The target here is a LuxR-family regulatory protein from Actinomycetes, possibly just one domain of it; this family is best known for controlling transcription through a helix-turn-helix DNA-binding domain. The binder is a 94-residue helical minibinder. Every structure and every ranking below comes out of a model, so nothing here is an experimental result.

Target sequence: MTGKRTPCDSGPPSEALTEREGEIAVLVAEGGANADIAAELFISLGTVKTHVASIQRKFGVRNRVGIAVRVFERGYTFSRRRK
Starting binder: SLVERIKRRMFRKVRKFERILRRLMKIANPEGARDIRRLFVILNIFKRRVRKAKAHDLRELRKQLRGIRKNVKWVRKKVIKSAAEEAAGGSSNQ

Modelled complex:
Amino acid sequence: MTGKRTPCDSGPPSEALTEREGEIAVLVAEGGANADIAAELFISLGTVKTHVASIQRKFGVRNRVGIAVRVFERGYTFSRRRK
Amino acid sequence: SLVERIKRRMFRKVRKFERILRRLMKIANPEGARDIRRLFVILNIFKRRVRKAKAHDLRELRKQLRGIRKNVKWVRKKVIKSAAEEAAGGSSNQ
């Protein structure tokens, strides 16, 4: 069953990030380049790029500064990281 | 106090970033201007966090400030590149 991406299921508002996506979003907000994030999380550069694209779609933003502002505004990943 | 000295240094760095961003706004295209406005939002949130901070918060705030600096550098590079491309023969949107 291909094509089971969930387009339009959640509507235009941002969706909740997965745990991995949350980790990556925080690292982007901290100024991490994709290669640095890949090294930090022990995953491939390609995997980071895929996650960044997913975060951008979920946040409705087009670049890393857009991700950063959403992280700062929502506090989503800061709450999880304070533990 | 030491905490207040550290906070004053953080605010001084924020003011430097704000000056850089205001100068960049003069040459930014609409996309660059949007990115600059997002950085002002981030800086305003950061300033509120510094005002409320206790000593144990300062390590995390320094980490955030380093990330903000990297994002300011990224936007500066992008804005300058776009302005140079427009001057070299790109479309005008004035």

The starting design laid its second and third helices on the target. On helix 2, binder Leu39, Ile42 and Ile45 covered a greasy strip made by target Val65, Ala68, Val69 and Phe72. Asp35 hydrogen-bonded to target Asn63, and Arg38 lay along Val65, Gly66 and Val69. On helix 3, Lys63 paired with target Glu30, Asn71 hydrogen-bonded to the backbone of Ala29, and Trp74 covered Asn63, Arg64 and Val65. One visible flaw was binder Glu60, which sat close to target Glu30, a like charge.

Each round below was built on the reference, meaning the best design up to that point.

**Round 1: Lys63→Phe**

This mutation, on helix 3, gave a better predicted binder and became the reference. Lys63 had formed a salt bridge with target Glu30. Phe63 gave that up and only grazed target Phe78. The neighborhood shifted too: binder Glu60 moved out of range of Glu30, hydrogen-bonded to the backbone of Phe78 and lay against its ring. A plausible reading is that an aromatic side chain suits the area around Phe78, and that relieving the Glu60 clash helped.

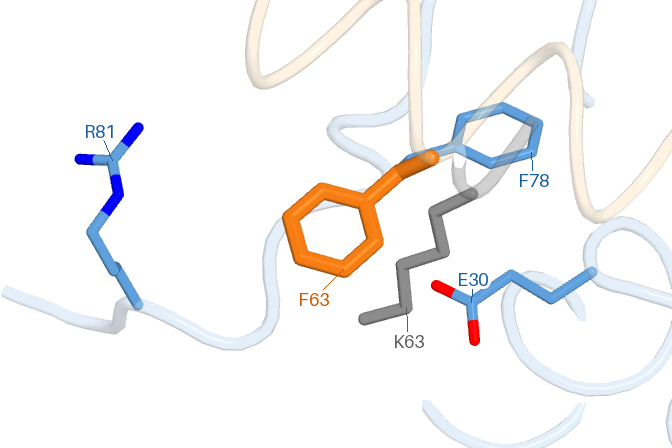
Lys63→Phe in close-up, with the old side chain in gray, the new one in orange and target residues Glu30, Phe78 and Arg81 in blue. Each close-up shows one of several predicted models, with close polar atoms joined by dashes; only those that persist from model to model count as bonds in the text.

**Round 2: Ile42→Glu**

The calculation strongly disfavored this one, and the reference stayed put. Ile42, mid-helix 2, was buried against target Ala68, Val69 and Phe72. With Glu42 the model no longer settled on a reliable placement. The likely reason is that a charged side chain pays a heavy price in a nonpolar pocket.

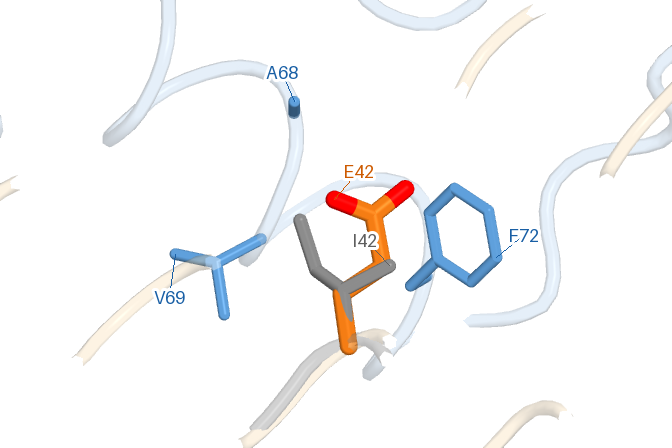
Ile42→Glu laid onto the earlier design's pose, with target Ala68, Val69 and Phe72.

**Round 3: Trp74→Tyr**

Tyr74 ranked far lower than the reference and was dropped. Trp74, on helix 3, had covered target Arg64 and Val65, and the variant had no trustworthy pose to compare. Tyrosine is also aromatic but smaller and more polar, so lost coverage may be the cause, though the contacts cannot confirm it.

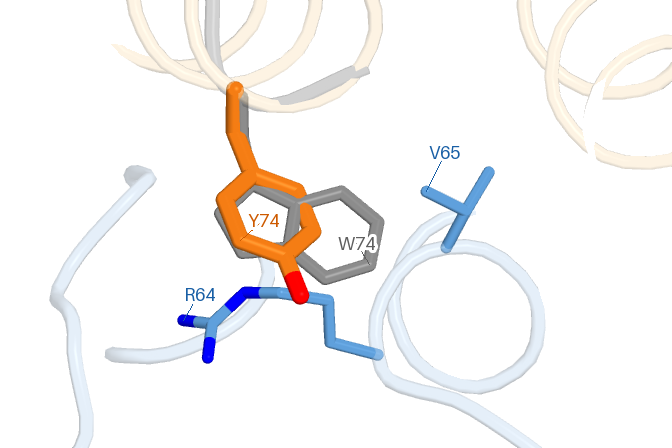
Trp74→Tyr laid onto the earlier design's pose, with target Arg64 and Val65.

**Round 4: Asp35→Tyr**

Here too the design was predicted to bind much more weakly, so Asp35 was kept. This helix 2 residue hydrogen-bonded to target Asn63 and touched Val65. Tyr35 is far bulkier and carries no charge, and the model could not place the variant dependably. Probably the spot has little room for a large ring.

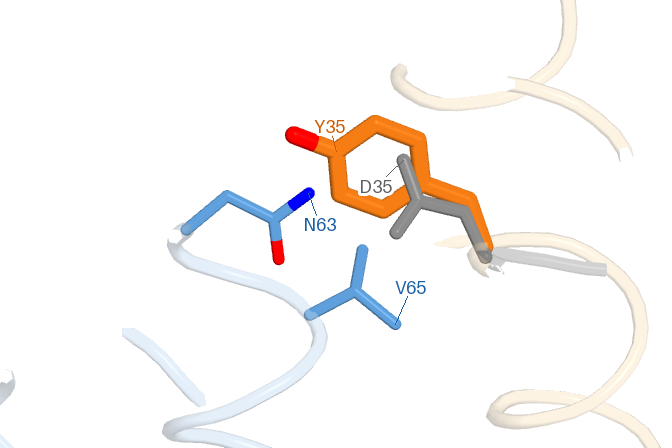
Asp35→Tyr laid onto the earlier design's pose, with target Asn63 and Val65.

**Round 5: Asn71→Tyr**

This mutation was expected to hurt badly, and the reference did not change. Asn71, on helix 3, hydrogen-bonded to the backbone of target Ala29. Tyr71 switched to the backbone of Val28 and spread over Arg64, Val65 and Ala68, so it made more contact of its own. In exchange, binder Asp35 lost its touch on Val65 and Trp74 its touch on Arg64. The bulkier side chain seems to have displaced good neighbors.

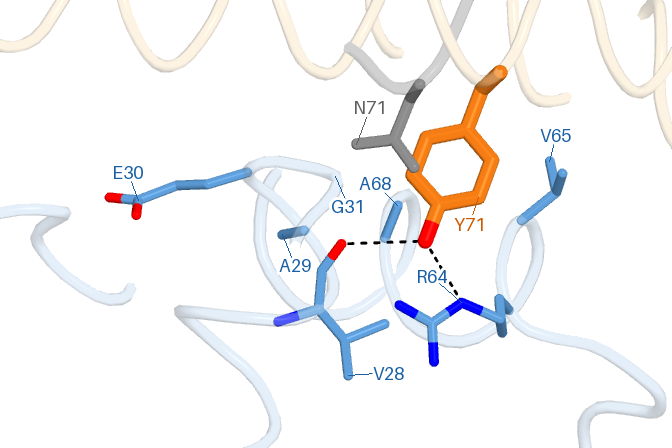
Asn71→Tyr, with target Val28, Ala29, Glu30, Gly31, Arg64, Val65 and Ala68.

**Round 6: Ile42→Val + Gln64→Phe + Gly67→Gln + Val75→Phe**

The set ranked far lower than the reference, and none of it was carried forward. Ile42 filled the pocket at target Ala68, Val69 and Phe72; Gln64 lay on Phe72 and Phe78; Gly67 and Val75 made only light contact. Three of the four mutations added bulk, which may have crowded the interface, but with no dependable pose the blame cannot be divided.

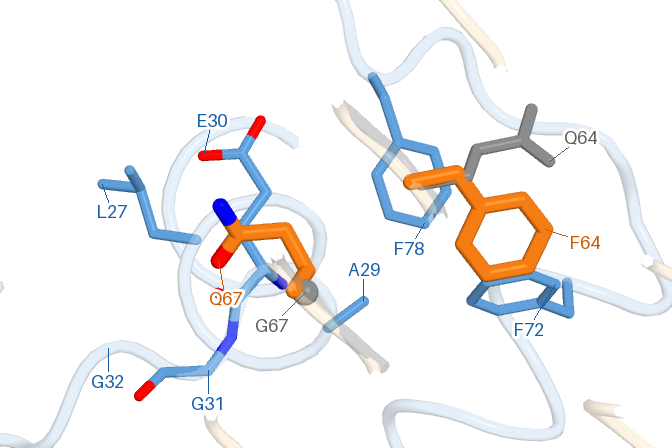
Gln64→Phe and Gly67→Gln laid onto the earlier design's pose, with target Leu27, Ala29, Glu30, Gly31, Gly32, Phe72 and Phe78.

**Round 7: Asp35→Glu + Glu60→Gln + Gly67→Ala + Trp74→Tyr**

Together these made a much poorer predicted binder, and the reference stood. Trp74→Tyr had already ranked far lower alone, so it may account for much of the drop. The rest are mild changes: Glu35 keeps the charge on a longer chain, Gln60 loses it, and Ala67 adds a methyl group. What each contributed is unknown.

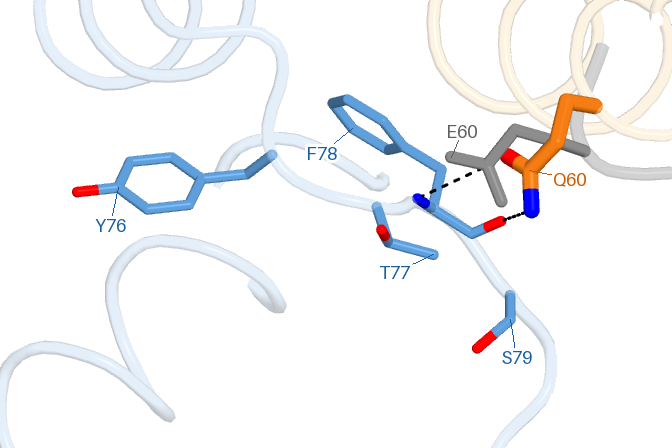
Glu60→Gln, with target Tyr76, Thr77, Phe78 and Ser79.

**Round 8: Ile45→Trp**

Tryptophan at this position was heavily disfavored by the calculation, and Ile45 remained. Near the end of the helix 2 contact strip, Ile45 lay against target Phe72 and Glu73. Trp45 is also hydrophobic, so size is the likelier problem than polarity. The model gave no firm pose to check that against.

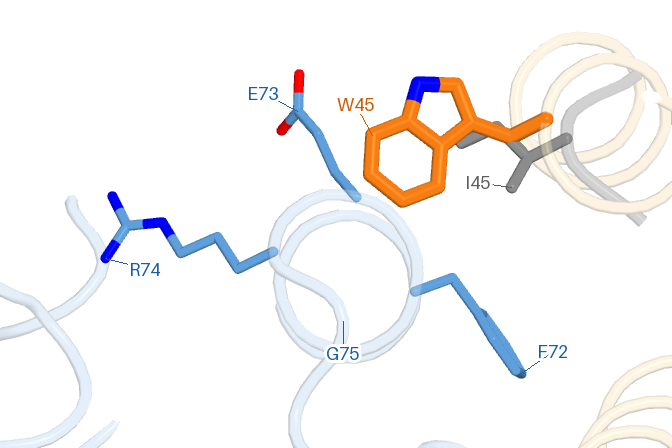
Ile45→Trp, with target Phe72, Glu73, Arg74 and Gly75.

**Round 9: Phe63→Asn**

Going polar at the position changed in round 1 was predicted to weaken binding by a wide margin, so Phe63 stayed. Its direct contact with target Phe78 was light, yet replacing it left the model without a convincing arrangement. Asparagine offers neither the ring nor the greasy surface, which probably matters here.

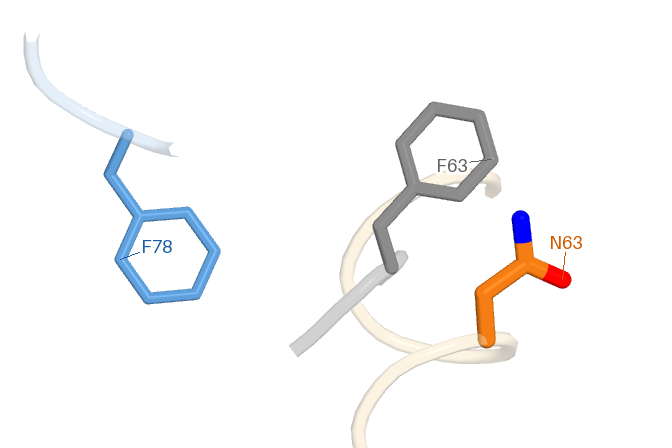
Phe63→Asn, with target Phe78.

**Round 10: Glu60→Asp**

This one came out level with the reference, which was therefore kept. Glu60 hydrogen-bonded to the backbone of target Phe78 and Ser79 and lay on Phe78. Asp60, one carbon shorter with the same charge, only skimmed those two residues. The contacts do not explain why losing the hydrogen bonds cost so little.

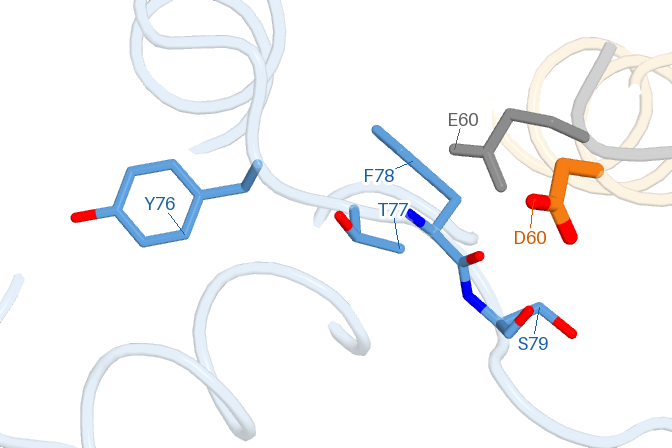
Glu60→Asp, with target Tyr76, Thr77, Phe78 and Ser79.

**Round 11: Arg34→Ile + Glu60→Leu + Lys70→Leu + Asn71→Ser**

The combination ranked far below the reference and was discarded. Arg34 sat near target Arg62, a like charge, so removing it looks sensible on paper. The other mutations replaced the polar Glu60, the Lys70 that lay over target Gly31, and the Asn71 that held the Ala29 backbone. Losing several polar groups at once may be the trouble, but no single mutation can be singled out.

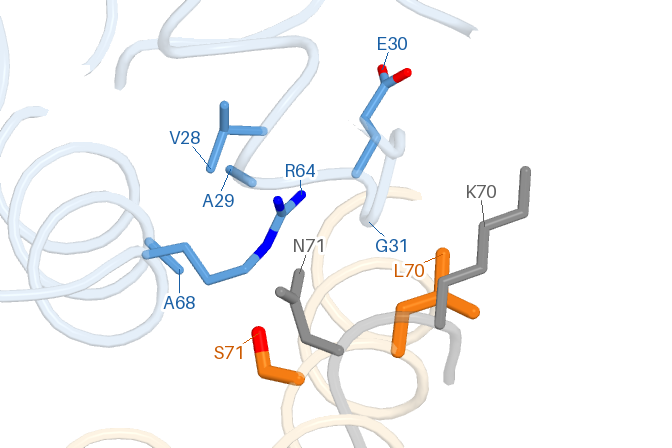
Asn71→Ser and Lys70→Leu, with target Val28, Ala29, Glu30, Gly31, Arg64 and Ala68.

**Round 12: Asp35→Asn + Asn71→Val + Trp74→Asn + Lys78→Asp**

This set was predicted to bind far more weakly, and the reference held. Val71 cannot make the side-chain hydrogen bond that Asn71 made to the Ala29 backbone, and Asn35 drops a charge beside target Asn63. Lys78 had no steady contact to lose. Which change did the damage cannot be told.

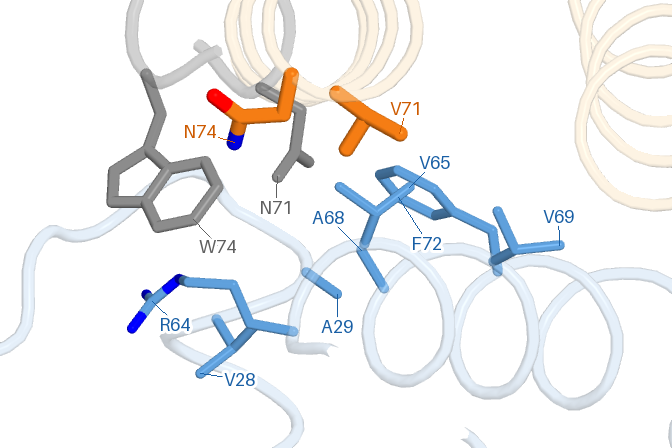
Asn71→Val and Trp74→Asn, with target Val28, Ala29, Arg64, Val65, Ala68, Val69 and Phe72.

**Round 13: Phe63→Asp**

Asp63 was a far poorer predicted binder than the reference, which again kept Phe63. As with asparagine, the ring near target Phe78 was gone and the pose became unreliable. Aspartate also brings a negative charge to a region that includes target Glu30, which is unlikely to help.

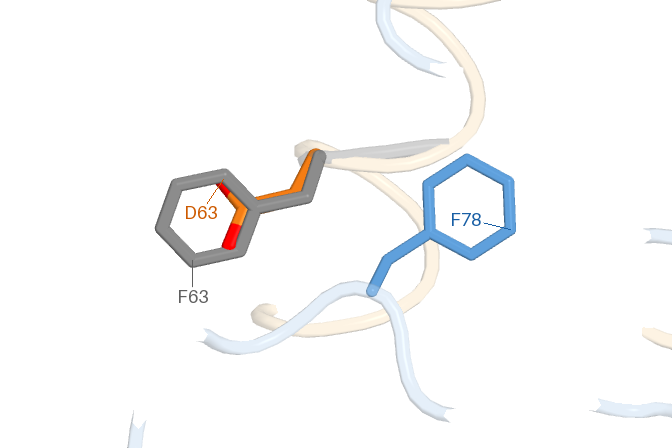
Phe63→Asp laid onto the earlier design's pose, with target Phe78.

**Round 14: Val41→Lys**

Lys41 ranked far higher and became the new reference. Val41, on helix 2, had touched only target Val69. Lys41 kept that contact and added a salt bridge with target Glu73. On helix 3, Glu60 also gained contact with Thr77 and a hydrogen bond to Ser79, while Phe63 reached Ser79. The opposite charges at 41 and Glu73 are the simplest explanation.

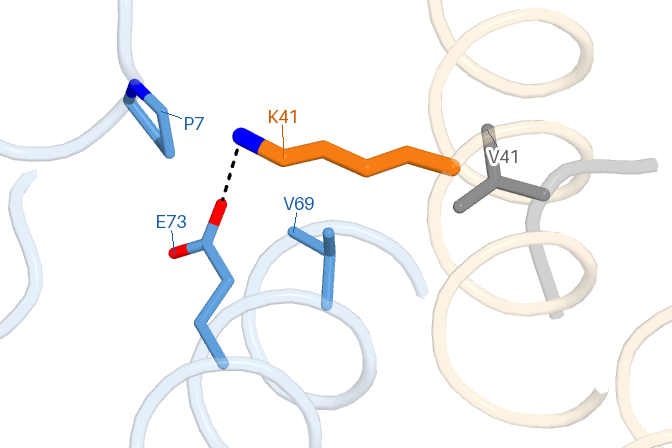
Val41→Lys, with target Pro7, Val69 and Glu73.

**Round 15: Leu39→Ile + Ile42→Leu + Glu60→Tyr + Lys70→Arg**

The calculation came down hard against this set, leaving Lys41 and Phe63 in an otherwise unchanged reference. Ile39, Leu42 and Arg70 kept the contacts of the residues they replaced. Tyr60 did not: the hydrogen bonds to target Phe78 and Ser79 disappeared, leaving light touches on Tyr76, Thr77 and Ser79. That makes Tyr60 a suspect, not a proven culprit.

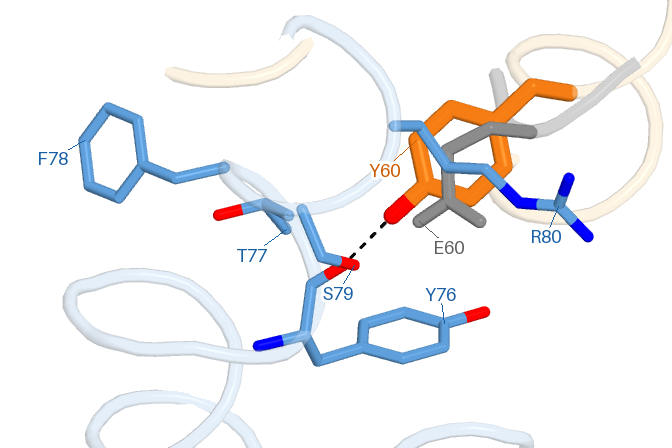
Glu60→Tyr, with target Tyr76, Thr77, Phe78, Ser79 and Arg80.

**Round 16: Arg38→Leu + Arg49→Lys + Gly67→Ala + Trp74→Asn**

This group was favored by the calculation, and all four mutations were carried forward. Leu38 still covered target Val65 and Val69, now with a purely nonpolar side chain. Ala67 settled on Glu30 and Phe78. Asn74 gave up Arg64 and Val65 but hydrogen-bonded to the backbone of Gly31, while Lys49 lost the hydrogen bond to the Phe72 backbone. The gains plausibly outweighed that loss, though the share of each is unknown.

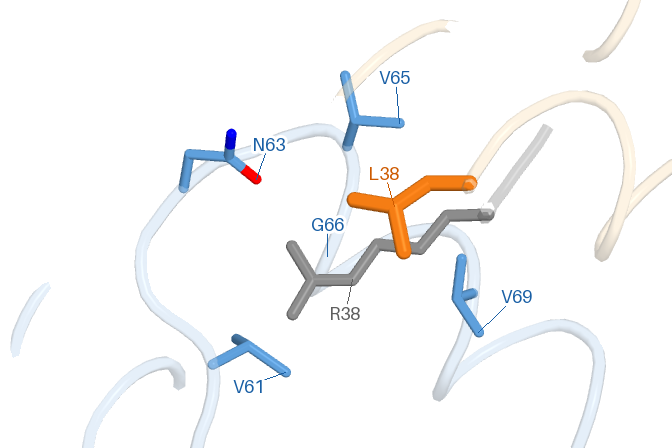
Arg38→Leu, with target Val61, Asn63, Val65, Gly66 and Val69.

**The final design**

The round 16 design was the overall best, and it ranked far higher than the start. It carries Lys63→Phe, Val41→Lys, Arg38→Leu, Arg49→Lys, Gly67→Ala and Trp74→Asn.

Final binder: SLVERIKRRMFRKVRKFERILRRLMKIANPEGARDIRLLFKILNIFKRKVRKAKAHDLRELRFQLRAIRKNVKNVRKKVIKSAAEEAAGGSSNQ

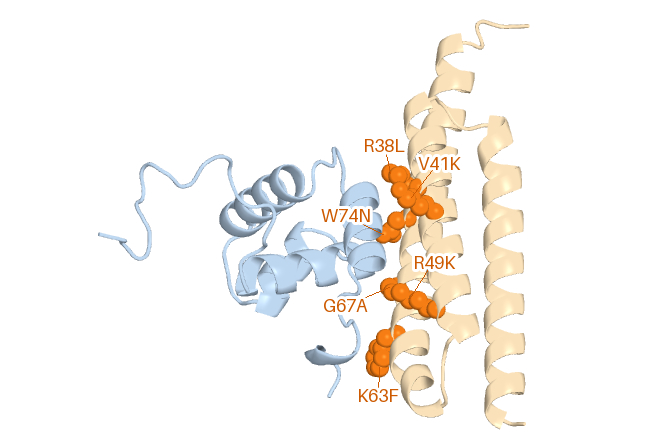
The whole final complex, with the target in pale blue, the binder in pale orange and the side chains that differ from the start as orange spheres.

**What this target wants from a binder**

The predictions favor a nonpolar helix 2 face at positions 38, 39, 42 and 45, set against target Val65, Ala68, Val69 and Phe72. Keep charge out of 42 and tryptophan out of 45. Leucine at 38 was only tested in company, so its benefit is likely rather than shown.

At the edge of that strip, a positive side chain at 41 is favored to meet target Glu73. Asp35, facing Asn63, is best left alone: tyrosine was heavily disfavored there, and Glu and Asn appeared only in sets that failed.

On helix 3, an aromatic at 63 is favored near Phe78 and Ser79; Asn and Asp both ranked far lower. Position 60 appears to suit a short acidic residue, since Asp matched Glu. Keep Asn71 for the Ala29 backbone, and avoid tyrosine there.

Positions 67 and 74 depend on context. Ala67 and Asn74 each appeared in a losing set and in the winning one, while Trp74→Tyr alone was strongly disfavored. Such changes are best retested singly before anyone leans on them.